The target was a helicase-associated domain-containing protein from Bacteroidales.

Target sequence: MKNALRWQQNYDLLKAYIAEHHQLPDKKKVENRGLLNWWKYNKKLIKQGRLPHEQLLMLLQLNEMRTKSNGSLVDIASSEPSLT

Starting nanobody: EVQLVESGGGLVQPGGSLRLSCAASGRTISLYNMAWYRQAPGKGRELVAGIVVLGSTKYADSVKGRFTISRDNAKNTLYLQMNSLRPEDTAVYYCAATDVRKDLLTGTSSKDNDYWGQGTLVTVSS

Structure prediction before any mutation:
Amino acid sequence: MKNALRWQQNYDLLKAYIAEHHQLPDKKKVENRGLLNWWKYNKKLIKQGRLPHEQLLMLLQLNEMRTKSNGSLVDIASSEPSLT
Amino acid sequence: EVQLVESGGGLVQPGGSLRLSCAASGRTISLYNMAWYRQAPGKGRELVAGIVVLGSTKYADSVKGRFTISRDNAKNTLYLQMNSLRPEDTAVYYCAATDVRKDLLTGTSSKDNDYWGQGTLVTVSS
């Protein structure tokens, strides 16, 4: 990936969307196709083992911001951590 | 798939300490959210402590200040340091893991992404 700035720009746009809506962009809206294609492309890289580790951690952060089913161990991350 | 095996349980007097280990095999734990659960006889299973991939930890109120969860990715092992043990800590302790990559790829949490050990018994008694 030669353009880390462009990757970061897409990440920031998607993060802002999920922070507001707690969901991926609506696929029925044409304006969302770029971000959804970017998300799908990165998932393909994850399946292939080709996504850099730092970018994987960033995408995991985005996925933790989405609404999820109750009762999963993943919900541990949605709770405020205990420091004491 | 990851396999989890707990060890380090045993009989200990009140006020004593134990360190539980959960050895993982089949996959590295660096991309798993990990937790310890416990189940006392005749009671439901409860969360004791959790640690997520990004580093945050969570503890049940009943164990805060006494128990510490940690992991060593190089040894592929999750730990629970239990200090100042009380009779009410008596339970079977289970190691649990969730594959966060599979959660991301499916877009939902699923019990198929959760893995459990067989448990290790901790008895705190005089």

All structures and binding effects here are computed estimates that experiments would have to confirm.

The first step was N33->F + L105->E. Binder N33 in CDR1 grazed target L73 and V74, while L105 in CDR3 lay against target K43, I46 and K47, its backbone hydrogen-bonded to K43. The mutant was predicted to be affinity-reducing and was dropped. It could not be placed reliably on the target, so no contacts explained the result.

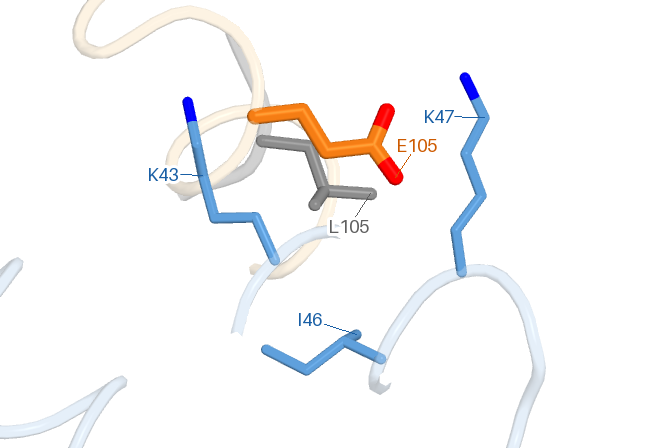
L105->E near target K43, I46 and K47, with the old side chain gray, the new one orange and target residues blue. The close-ups each come from a single predicted structure, whose polar contacts are dashed; the description keeps to bonds found in a majority of the models.

Step 2, V52->Y, replaced a CDR2 valine that rested on target I76. The change was modelled as roughly neutral for binding and was not kept. The binder shifted, setting Y52 against target E64, while binder N33 and Y37 gained hydrogen bonds to E64 and the target L73 backbone, respectively. These gains may only have offset the lost hydrophobic contact.

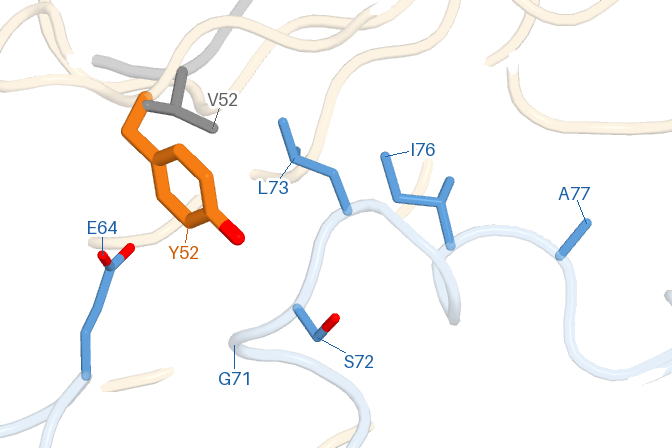
V52->Y with target E64, L73 and I76.

Step 3, V52->K, replaced the same valine beside target I76. It was predicted to outperform the parent sequence, the best design so far, and took its place. In an altered pose, K52 formed a salt bridge with target E64, suggesting that this acidic helix residue preferred a positive partner to a ring.

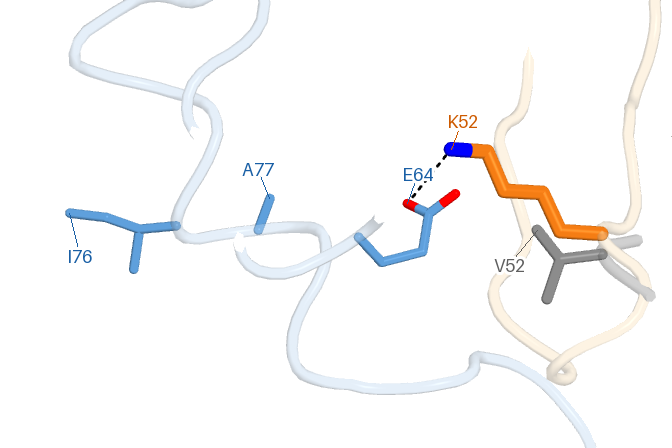
V52->K with target E64, I76 and A77.

Step 4, T98->Y, changed a CDR3 residue with no lasting target contact. Its computed classification was affinity-enhancing, and it was kept. The binder moved and Y98 lay against target loop residues G71 and S72, probably spanning a gap that threonine could not.

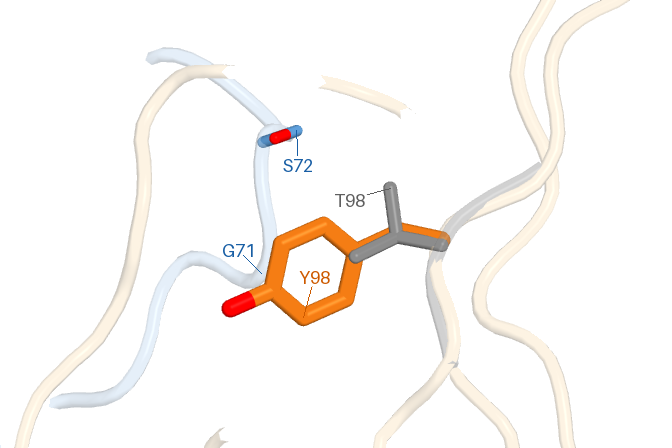
T98->Y near target G71 and S72, with the old binder laid onto the new pose.

Step 5, Y98->Q, took that ring away from target G71 and S72. The change was predicted to hurt binding, so tyrosine stayed. Q98 found no stable partner. In the shifted pose, binder L47 reached target S78, and K52 and K58 reached target I76, apparently without making up for the ring.

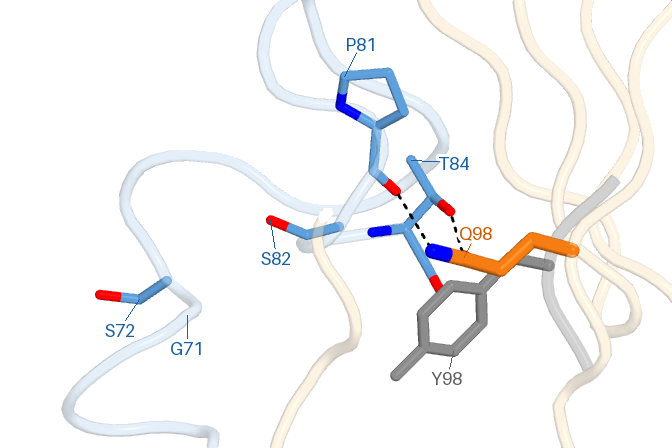
Y98->Q with target G71 and S72.

Step 6 was I51->A + Y98->R. Binder I51 had no regular contact, and Y98 still covered target G71 and S72. This set roughly matched the parent sequence in predicted binding and was not adopted. The pose changed, and neither new residue engaged the target. The contacts did not explain why losing tyrosine was tolerated here.

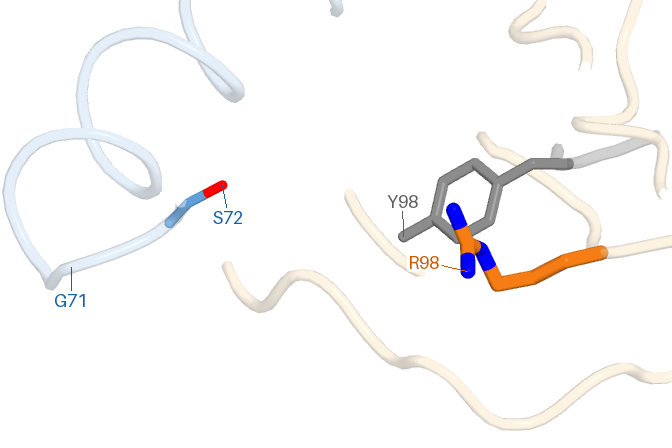
Y98->R with target G71 and S72.

Step 7, L54->K + K58->S, altered CDR2, where L54 leaned on target L60 and Q61 and K58 brushed target D75. The mutant was classed as affinity-reducing in the prediction and discarded. K54 only skimmed target L57 and Q61, and S58 had no partner. As the binder moved, its L104 gained target K43, but L31 and L104 lost target L56, and V53 lost target L60. A charge beside these leucines may have been unfavorable, though neither mutation was tested alone.

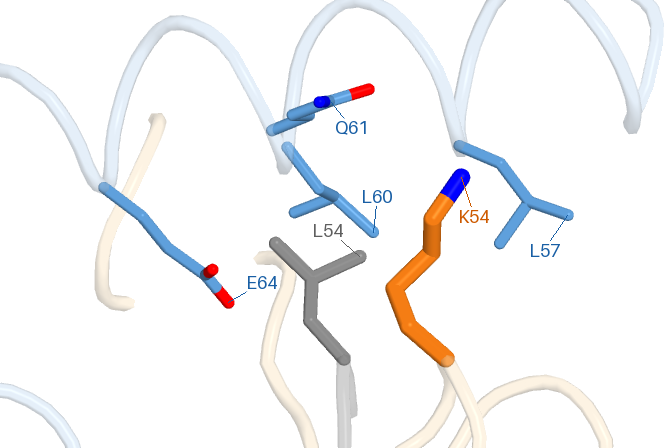
L54->K with target L57, L60, Q61 and E64.

Step 8 was K52->L + K111->Y. In the parent sequence, K52 now touched target N70 and L73 and hydrogen-bonded to the S69 backbone, while the backbone of binder K111 bonded to target S72. The pair was predicted to hurt binding severely and was rejected. The binder repositioned, with L52 on target L73 and Y111 on target I76. Nonpolar packing seemingly could not replace the lost hydrogen bonds.

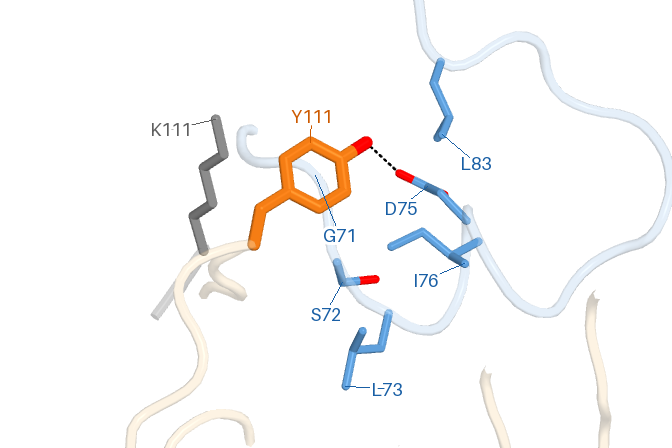
K111->Y with target S72, L73 and I76.

Step 9, Y98->Q + S110->N, changed the ring over target G71 and S72 and a serine that shared a backbone-to-backbone hydrogen bond with S72. The set was computed to underperform the parent sequence, which stayed. After a shift, Q98 and N110 only grazed target V74 and L73, respectively, and binder V53 left target L60. Y98->Q had already fared worse alone, so it might have accounted for the decline.

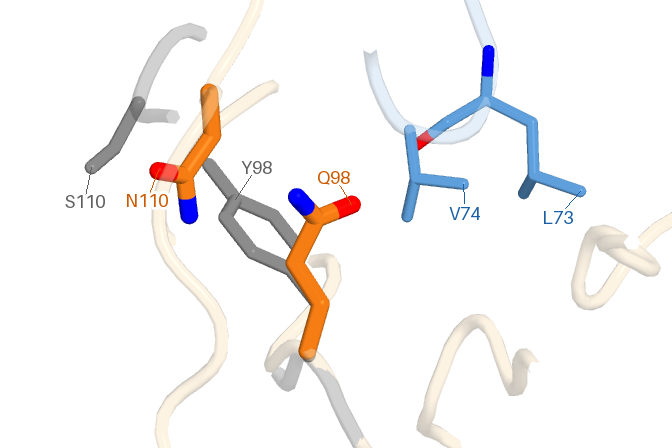
Y98->Q + S110->N near target L73 and V74, with the old binder laid onto the new pose.

Step 10, R101->L + S109->D, altered CDR3, where R101 lay on target I46 and L56 and S109 brushed target S69, N70 and G71. The mutant was predicted to be affinity-enhancing and was carried forward. L101 lightly touched target I46, L56 and L60. D109 met target T67 and hydrogen-bonded to S69 and the backbones of K68 and S69. The accompanying shift took binder L31 off target H53, and V53 and L54 off target L60. The new bonds, the removal of a charge from a hydrophobic patch, or both may have outweighed those losses.

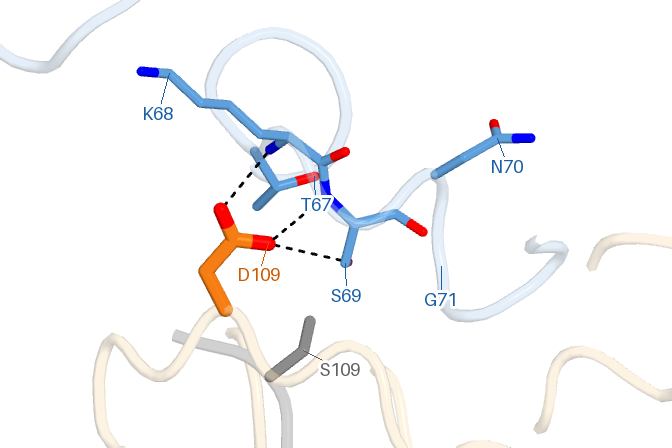
S109->D with target T67, K68 and S69.

Step 11 was K52->G + D103->N. Binder K52 now paired with target E64, hydrogen-bonded to N70 and touched L73, while binder D103 skimmed target N63 and T67. The change was expected to hurt binding and was dropped. N103 bonded to target N63, but G52 contacted nothing. Packing around target L73 rearranged, and binder Y37 lost its bonds to the target S72 and V74 backbones. Losing the salt bridge was a plausible cause, though not an isolated one.

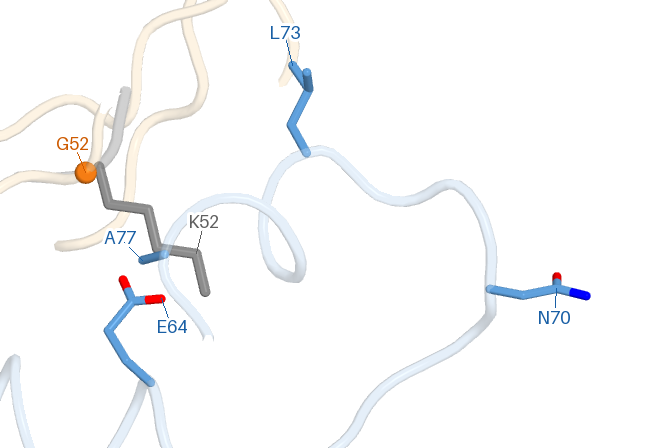
K52->G with target E64, N70 and L73.

Step 12, D109->R + D114->L, replaced the aspartate bonded to target K68 and S69 and another with no consistent contact. The set was predicted to outperform the parent sequence and succeeded it. In a new pose, R109 lay on target V74, L114 and Y98 met target I76, and D103 bonded to target N63. The hydrogen bonds from binder positions 37 and 109 disappeared, as did binder L47's contact with target L73. Covering the target's nonpolar V74 and I76 may have been worth more.

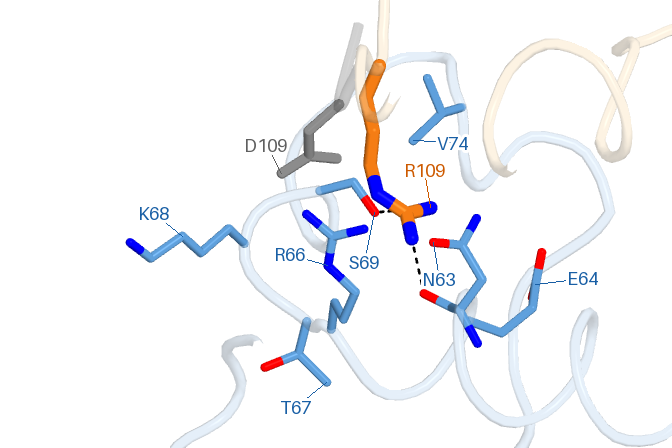
D109->R with target T67, K68, S69 and V74.

Step 13, Y98->I, replaced the ring now resting on target I76. Its computed classification was affinity-reducing, and it was discarded. The binder shifted and I98 only brushed target L73 and V74, suggesting that a hydrophobic side chain without tyrosine's reach was insufficient.

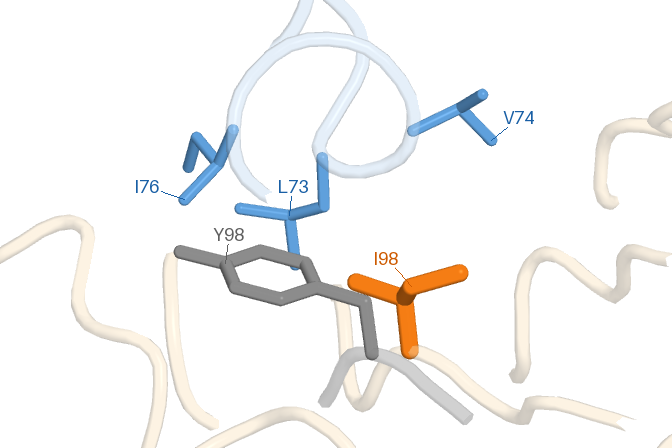
Y98->I with target L73, V74 and I76.

Step 14, L31->N, changed a CDR1 leucine seated on target L56. The mutation was predicted to hurt binding, so leucine stayed. N31 made only glancing contact with target L56 and L60, and a shift pulled binder L114 off target I76. A polar amide probably suited this leucine-rich surface poorly.

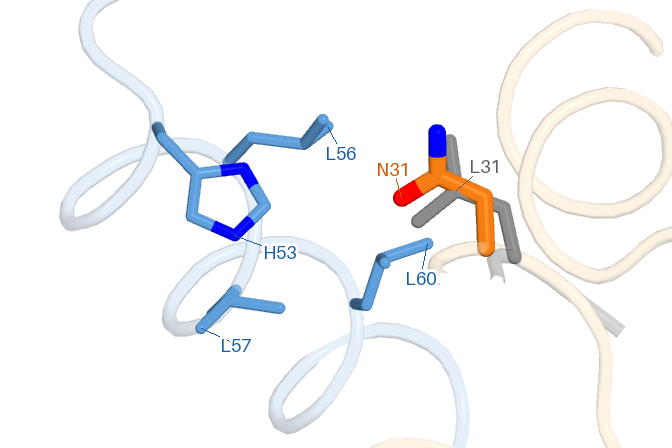
L31->N with target H53, L56, L57 and L60.

Step 15 was L101->V + K111->N. Binder L101 loosely touched target I46, L56 and L60, and K111 no longer had a stable partner. The set outperformed the parent sequence in predicted binding and was kept. V101 settled on target L56 and L60, and N111 hydrogen-bonded to target S72. Binder N33 gained packing and a hydrogen bond at target I76, which L114 left, and Y98 reached target A77. Either a closer hydrophobic fit or the new bonds could have contributed.

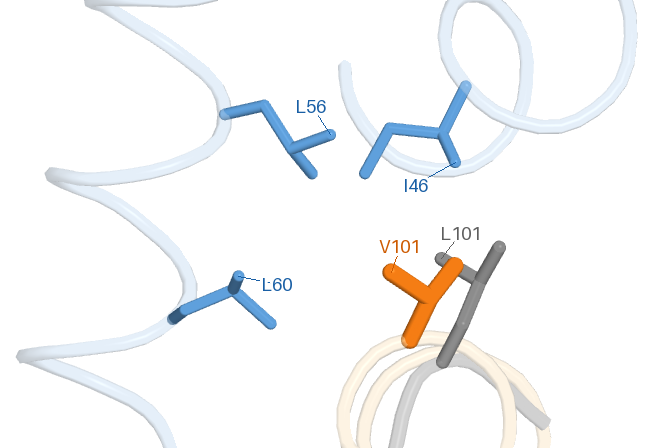
L101->V with target I46, L56 and L60.

Step 16, L105->W + T108->Q, replaced the leucine against target K43, I46 and K47 and a threonine grazing target K68. The mutant was predicted to be strongly affinity-reducing and was rejected. W105 retained target K43 and K47 but lost I46, and Q108 had no partner. Hydrogen bonds from binder N33 to target I76 and from binder D103 to target K68 also vanished. Tryptophan may have been too bulky, although the two mutations were not separated.

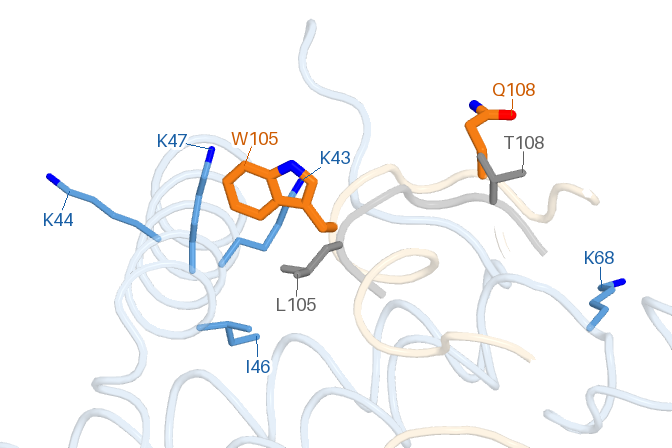
L105->W + T108->Q with target K43, I46, K47 and K68.

The best design came from step 15 and was predicted to bind far better than the start, with a confidently modelled interface. It carried V52->K + T98->Y + R101->V + S109->R + K111->N + D114->L.

Final sequence: EVQLVESGGGLVQPGGSLRLSCAASGRTISLYNMAWYRQAPGKGRELVAGIKVLGSTKYADSVKGRFTISRDNAKNTLYLQMNSLRPEDTAVYYCAAYDVVKDLLTGTRSNDNLYWGQGTLVTVSS

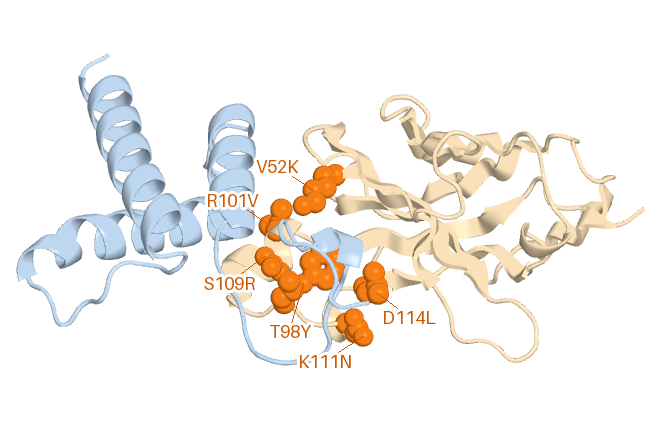
The whole final complex, with the target pale blue, the binder pale orange and side chains that differ from the start as orange spheres.

Overall, the predictions favored aliphatic side chains against the target's helices: binder L31, L54, V100 and V101 across target L56, L57 and L60, binder L104 among target W39, I46, L59 and L60, and binder L105 against target K43, I46 and K47. Single mutations supported lysine at binder position 52, opposite target E64, and tyrosine at 98, which ended on target V74, I76 and A77. Short polar side chains completed the interface, with binder N33 bonding to the target I76 backbone, D103 to target N63 and K68, and N111 to target S72. Binder R109 was tolerated despite the like charge of target K68 nearby. The predictions disfavored asparagine at binder position 31 and glutamine or isoleucine at 98. On the weaker evidence of paired mutations, they also argued against removing K52, placing lysine at 54, or putting glutamate or tryptophan at 105.